User: The target is a SnoaL-like protein from Pseudonocardiaceae.
Target sequence: MSDLGSTPLGVAVRDTTRQEIAEWFAQYDALVPTADVERMAELAVFPLNEVTDSADGTGSANQTDRADYLQVMRAQLGSAPADLDMRVTRTPIFLSENIVLVVSDGTMTAAGQTVPMHYADVLIRVAGQWRFQTQIQAGWG
Starting binder sequence: GIDLLDPGISLEEKARWLRENVERLGPEYELKIWVFEMRTQNGVRINPDASPRTRELAAEVNRLLPRFKAIQAARRQ
The structures and the outcomes here are all computed, not measured, so real binding may not follow these predictions. The starting binder is the first reference. What does the mutant with asparagine 47 to glutamine do?

Advisor: It scores below the reference. Asn47 sits in the loop after the binder's second helix and only grazes the target's Ser60. Gln47 reaches the target's Asn62 instead, just as lightly. Nearby, the binder's Ile46 loses its contacts with the target's Glu50 and Thr52, and Arg45 no longer touches Val72. A few new contacts appear further up the helix, from Trp34, Met38 and Arg39. One reading is that the longer side chain gains little and unsettles its neighbors. The reference keeps Asn47.

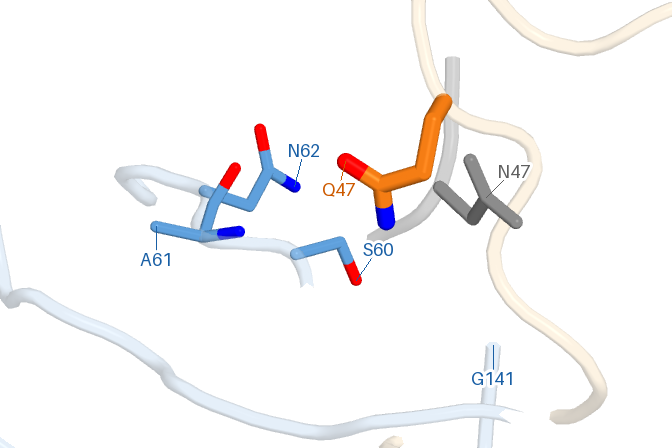
Asparagine 47 to glutamine, with the old side chain in gray, the new one in orange and the target's Ser60, Ala61, Asn62 and Gly141 in blue. Each close-up shows one of several predicted models, with close polar atoms joined by dashes; only those that persist from model to model count as bonds in the text.

User: Next, two replacements together in helix 2: glutamate 28 to arginine and leucine 31 to serine.

Advisor: The pair is strongly disfavored by the calculation, and the model can't place this mutant with confidence. In the reference, Glu28 rests against the target's Gln113, while Leu31 fills a patch made by Met108, Thr109, Ala110, Thr114 and Val115. Serine is small and polar, so it probably can't fill that mostly greasy patch as leucine does. Arginine also reverses the charge at 28. With both changed at once, neither can be blamed alone, and the reference stands.

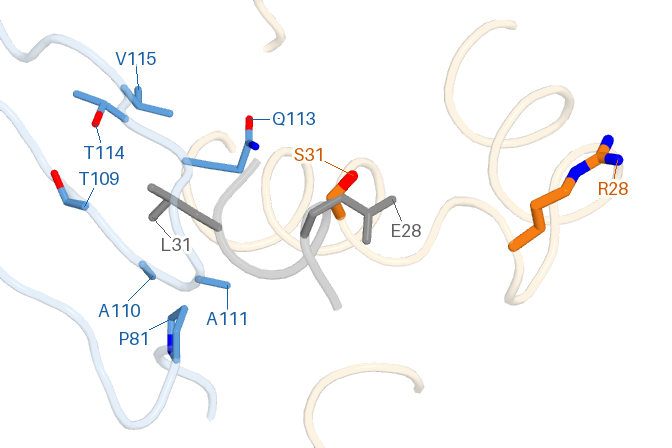
Glutamate 28 to arginine and leucine 31 to serine, with the mutant laid onto the reference pose near the target's Thr109, Ala110, Gln113 and Val115.

User: Back to the loop: asparagine 47 to histidine?

Advisor: This replacement is predicted to be harmful. Histidine does make a fuller contact than asparagine, settling against the target's Gly141 where Asn47 merely brushed Ser60. Meanwhile, Ile46 loses its contact with the target's Glu50. The new contact may not repay the disturbance next door, which would also fit the glutamine mutant. Asn47 stays.

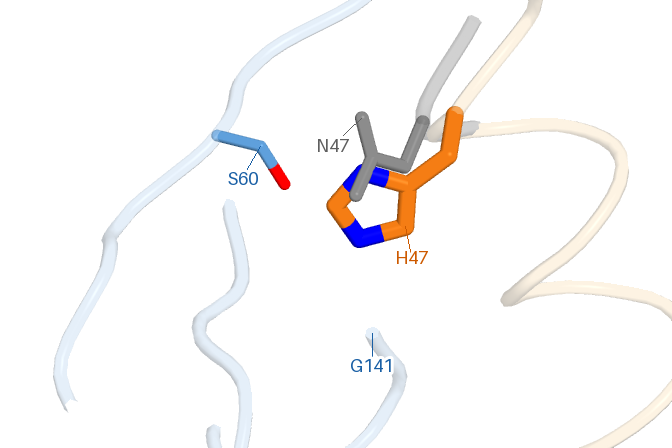
Asparagine 47 to histidine, near the target's Ser60 and Gly141.

User: What about proline 7 to isoleucine, in the loop near the start of the binder?

Advisor: It falls far below the reference by the score, and the predicted placement is not reliable. That is a large effect for a residue that has only a marginal contact with the target's Ala55. The contacts don't explain it. Proline is more rigid than isoleucine, so the loop's shape may matter, but that is a guess. Pro7 is retained.

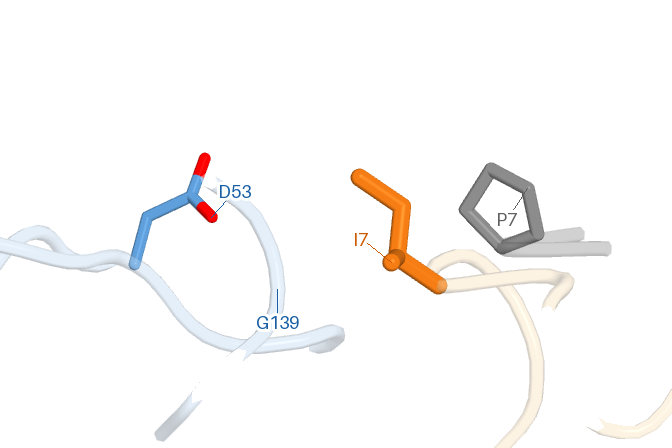
Proline 7 to isoleucine, near the target's Asp53 and Gly139.

User: Now glutamate 28 again, this time alone: glutamate 28 to threonine.

Advisor: The mutant is predicted to destabilize the complex severely, and again no trustworthy pose results. Glu28 lies against the target's Gln113. Threonine is shorter and uncharged, so it likely offers that polar residue less. This mutant shows that position 28 is sensitive by itself, although it doesn't settle how the earlier double mutant's loss divides. Glu28 remains in the reference.

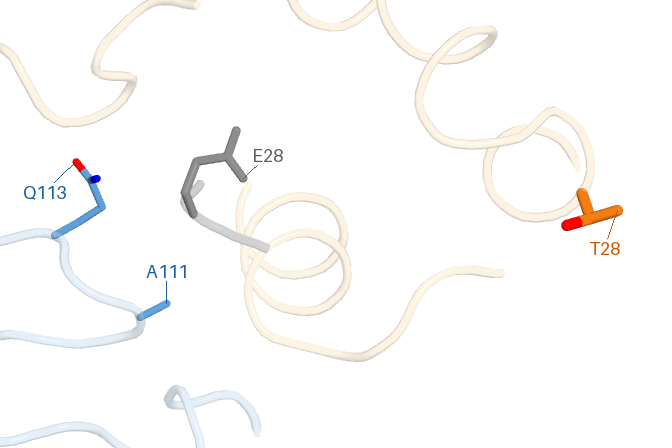
Glutamate 28 to threonine, with the mutant laid onto the reference pose near the target's Ala111 and Gln113.

User: Further along helix 2, arginine 39 to phenylalanine?

Advisor: That one scores above the reference and is carried forward. Arg39 already lies on the target's Trp140. Phe39 keeps that contact and adds one with Gln137, and elsewhere the binder's Glu30 now touches the target's Pro81. The likely reason is that an aromatic ring suits tryptophan's broad, greasy surface better than a charged side chain does.

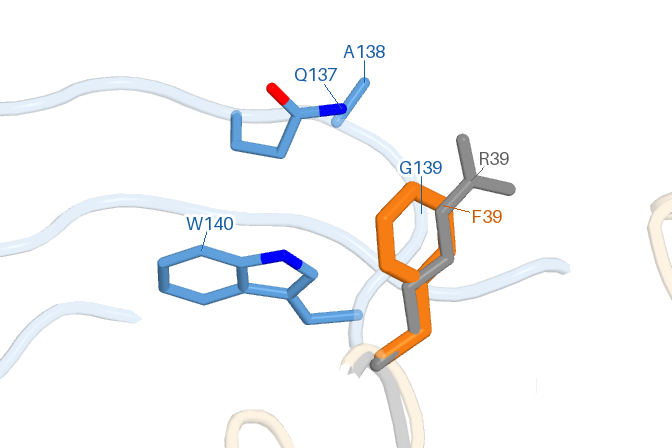
Arginine 39 to phenylalanine, near the target's Gln137, Ala138, Gly139 and Trp140.

User: With Phe39 in the reference, take another pair: glutamate 37 to tryptophan in helix 2 and leucine 65 to phenylalanine in helix 3.

Advisor: Together they are favored by the calculation, and both enter the reference. Glu37 has no steady contact with the target, whereas Trp37 covers Ala75, Gln76 and Ser79. Leu65 only skims Ser79, and Phe65 rests on it properly. There are small costs: Trp34 loses a hydrogen bond to the target's Ser79, and Val35 loses its contact with Met108. Two larger aromatic side chains probably bury more of this surface, but the pair doesn't reveal how much each contributes.

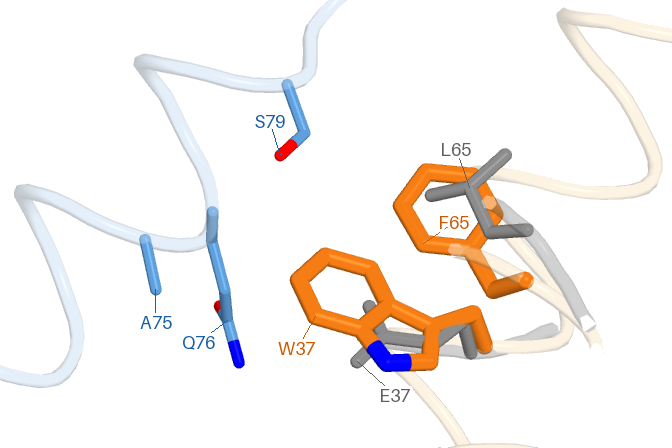
Glutamate 37 to tryptophan and leucine 65 to phenylalanine, near the target's Ala75, Gln76 and Ser79.

User: Then leucine 5 to methionine, in the loop at the front of the binder?

Advisor: By the score it is about level with the reference, so it is not adopted. Leu5 touches the target's Val115, and Met5 does the same. Both side chains are greasy and similar in size, which probably explains why the swap matters so little. The one contact lost elsewhere is a hydrogen bond from Arg45's backbone to the target's Asn62.

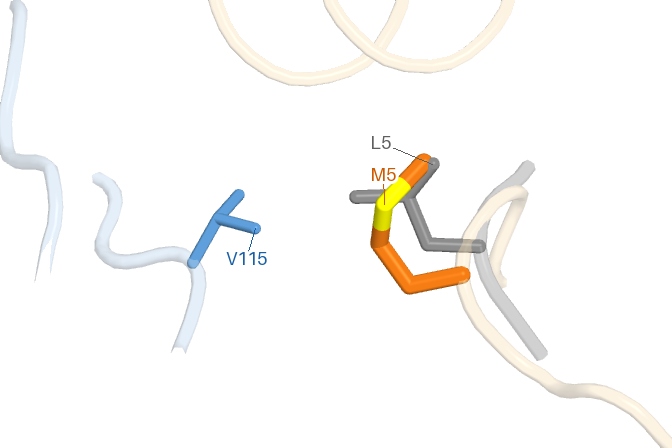
Leucine 5 to methionine, near the target's Val115.

User: Another pair: alanine 15 to valine in helix 1 and lysine 32 to arginine in helix 2.

Advisor: This mutant is predicted to be harmless but no improvement, so the reference doesn't change. Residue 15 has no steady contact with the target before or after. Lys32 lies against the target's Val115; Arg32 keeps that contact and adds a hydrogen bond to Gln113. Both side chains carry a positive charge, so a mild result is plausible. Still, the extra bond brings no visible gain, and the pair can't rule out two small effects that cancel.

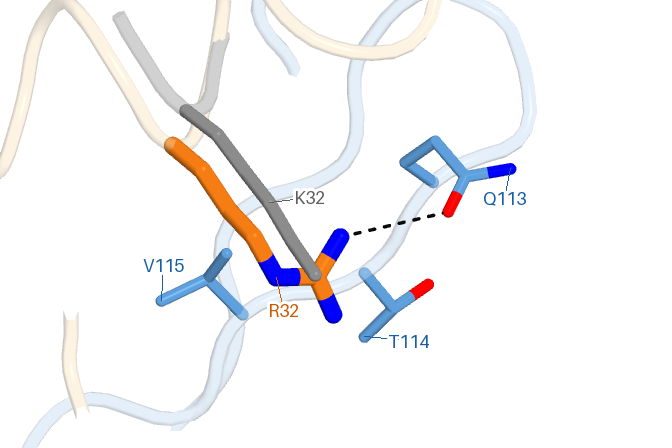
Lysine 32 to arginine, near the target's Gln113, Thr114 and Val115.

User: What does isoleucine 46 to glutamine, near the end of helix 2, do?

Advisor: It is far inferior by the score. Ile46 lies against the target's Glu50 and Thr52, and its backbone bonds to Ser60. Gln46 keeps both side-chain contacts and even gains a hydrogen bond to Glu50, but the backbone bond to Ser60 is gone. Lys32 also loses its contact with Val115. The spot seems to prefer a greasy side chain to a polar one, even when the polar one finds a partner. Ile46 stays.

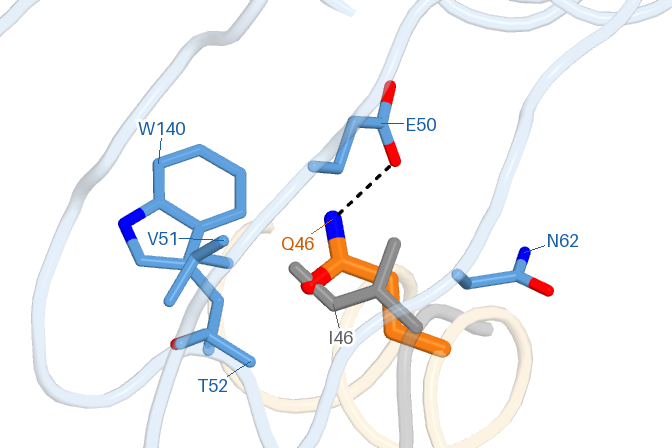
Isoleucine 46 to glutamine, near the target's Glu50, Val51, Thr52, Asn62 and Trp140.

User: And asparagine 42 to aspartate, on the same helix?

Advisor: The replacement is predicted to be helpful, and Asp42 joins the reference. Asn42 has a hydrogen bond to the target's Gln76, and Asp42 keeps one, so its own contact doesn't account for the gain. What changes is nearby: the binder's Leu11 and Phe36 now both touch the target's Trp140, while Arg45's backbone loses its bond to Asn62. The added cover on Trp140 may be the reason.

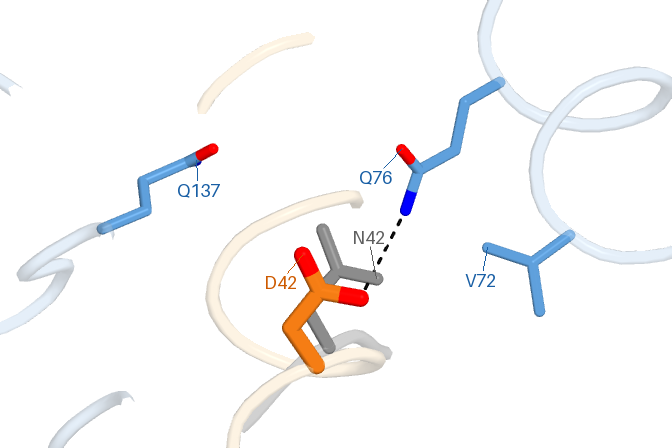
Asparagine 42 to aspartate, near the target's Val72, Gln76 and Gln137.

User: Position 39 now holds phenylalanine. What about phenylalanine 39 to threonine?

Advisor: The score drops far below the reference, and the predicted pose shifts. Phe39 rests on the target's Gly139 and Trp140; Thr39 has no steady contact at all. Leu11 and Phe36 lose Trp140 as well, and Lys32 loses Val115. Threonine is probably too small to cover the tryptophan as the ring does. Phe39 is kept.

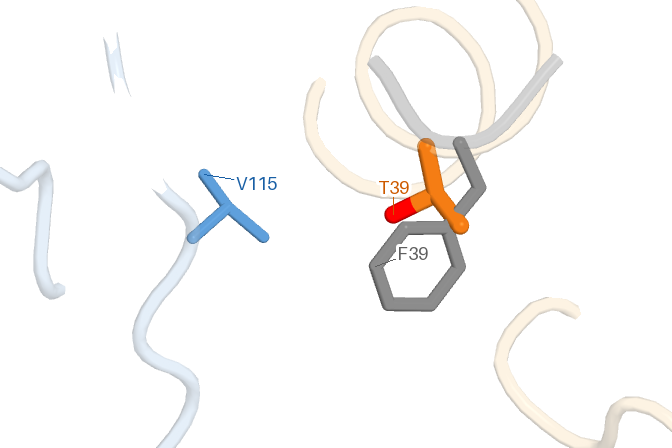
Phenylalanine 39 to threonine, with the old binder laid onto the new pose near the target's Val115.

User: Position 42 again: aspartate 42 to proline.

Advisor: The calculation disfavors it heavily. The hydrogen bond from Asp42 to the target's Gln76 disappears, and Pro42 touches Trp140 instead. Two backbone hydrogen bonds appear, from Gly43 to Trp140 and from Ile46 to Asn62, but Leu11 loses Trp140 and Asn47 loses Ser60. Proline tends to disrupt a helix, so the damage may reach beyond the single lost bond. Asp42 stays.

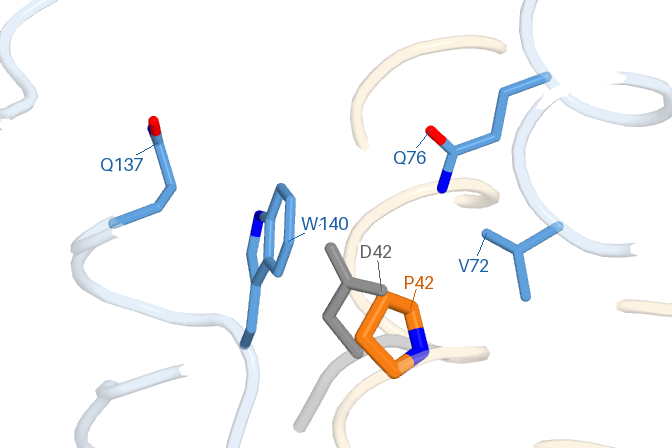
Aspartate 42 to proline, near the target's Val72, Gln76, Gln137 and Trp140.

User: Next, glutamate 30 to asparagine together with isoleucine 46 to leucine, both in helix 2.

Advisor: The mutant is inferior by the score, though not drastically. Residue 30 touches the target's Pro81 either way. Leu46 keeps Glu50 and Thr52 and gains a backbone bond to Ser60, but loses the contact Ile46 has with Ala61. Leucine is as greasy as isoleucine but shaped differently, so a poorer fit is possible. The loss of charge at 30 could equally be responsible. Neither replacement is taken up.

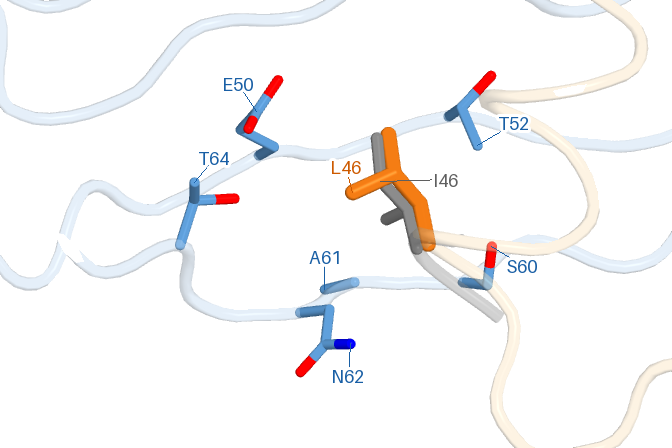
Isoleucine 46 to leucine, near the target's Glu50, Thr52, Ser60, Ala61, Asn62 and Thr64.

User: Tryptophan 34 to valine with arginine 45 to leucine?

Advisor: This pair is predicted to be very harmful, with no dependable placement. Trp34 lies across the target's Ser79, Ala80, Pro81 and Leu84, and its side chain bonds to the backbone of Gln76. Arg45 forms a salt bridge with Glu50, bonds to Thr64 and touches Val72. Valine can't form Trp34's hydrogen bond, and leucine can't pair with Glu50's charge. Both losses look costly, but the result can't be divided between them. The reference holds.

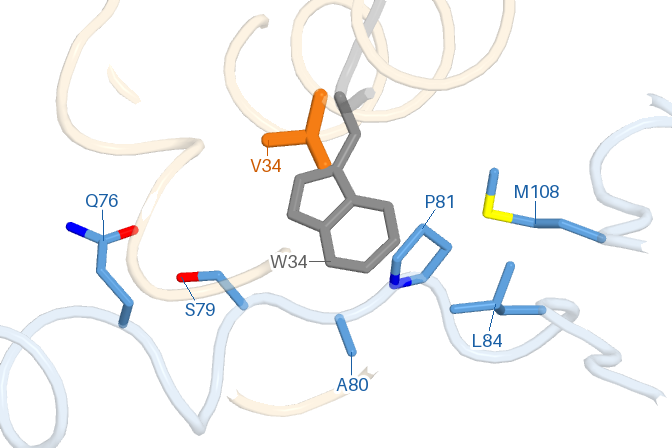
Tryptophan 34 to valine, near the target's Gln76, Ser79, Ala80, Pro81, Leu84 and Met108.

User: Lysine 32 to arginine was paired with a second replacement earlier. What does it do alone, against the current reference?

Advisor: Here it lands far below the reference, without a reliable pose. That is at odds with the earlier pair, which came out level. The positive charge is kept, and Lys32 touches only the target's Val115, so the contacts don't explain the drop. The background differs too: the earlier mutant had Val15 and still carried Asn42. Lys32 stays, and the effect of arginine here remains uncertain.

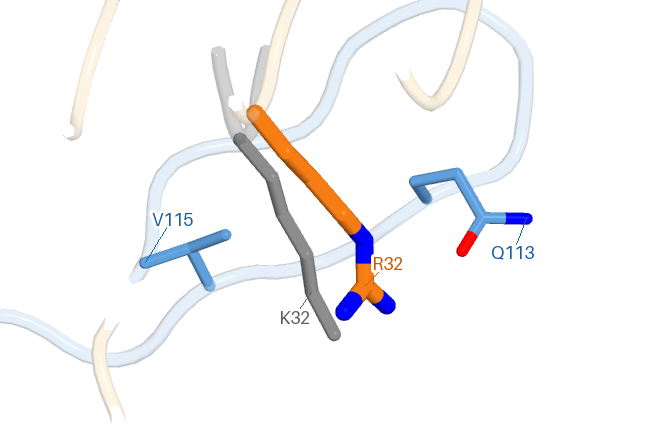
Lysine 32 to arginine, with the mutant laid onto the reference pose near the target's Gln113 and Val115.

User: And phenylalanine 39 to glutamine with arginine 45 to valine?

Advisor: The two together are predicted to destabilize the complex badly, and the binder settles in a different pose. Gln39 gives up Gly139 and Trp140 for a faint touch on Gln113. Val45 has no steady contact, so the salt bridge to Glu50 and the bond to Thr64 are both lost. An aromatic anchor and a charge pair vanish at once, which probably explains the change, though not each one's share. The reference is unchanged.

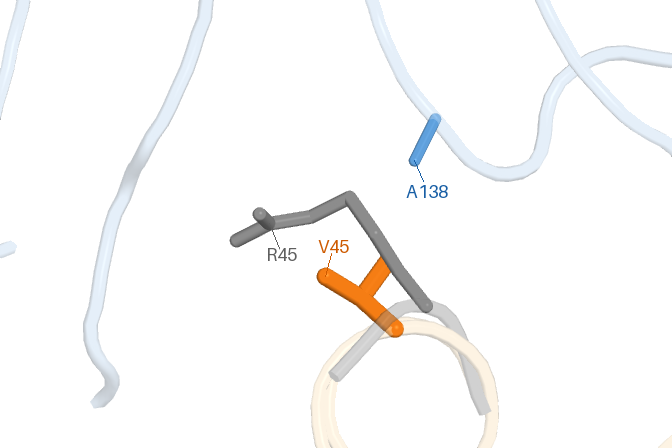
Arginine 45 to valine, with the old binder laid onto the new pose near the target's Ala138.

User: Which design stands at the end, and how does it compare with the start?

Advisor: The best design carries four replacements: arginine 39 to phenylalanine, glutamate 37 to tryptophan, leucine 65 to phenylalanine and asparagine 42 to aspartate. It scores far above the starting binder, and its predicted interface is confident.
Final binder sequence: GIDLLDPGISLEEKARWLRENVERLGPEYELKIWVFWMFTQDGVRINPDASPRTRELAAEVNRLFPRFKAIQAARRQ

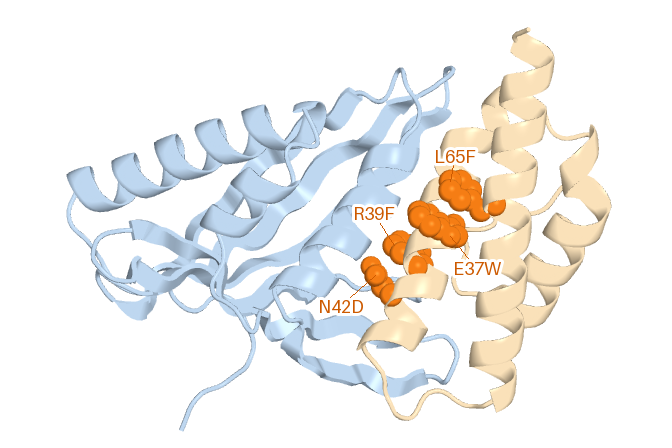
The whole final complex, with the target in pale blue, the binder in pale orange and the side chains that differ from the start as orange spheres.

User: So what does this target want from a binder?

Advisor: The predictions favor a second helix that presents mostly greasy and aromatic side chains, with a few well-placed polar ones.

Position 39 is the clearest case. It wants an aromatic ring on the target's Trp140: phenylalanine beats arginine, threonine fails badly, and glutamine fails in a pair. Large aromatics at 37 and 65 also look good over Ala75, Gln76 and Ser79, though they were only tried together.

Position 46 favors isoleucine. Glutamine is much worse there despite its new hydrogen bond, and leucine is doubtful because it came with another replacement. Leu31 and Trp34 appear to be greasy anchors, and Arg45 a charged partner for Glu50, but those losses all came in pairs.

Position 42 suits a side chain that can bond to Gln76, with aspartate ahead of asparagine; proline is to be avoided. Glu28 is best left alone, as are Asn47 and Pro7, although Pro7's importance is unexplained. Leucine and methionine are about equal at 5. At 32, lysine is the safer choice, since arginine gives conflicting results.

The broader lesson is that one new contact doesn't guarantee a better score. A replacement also has to leave its neighbors in place.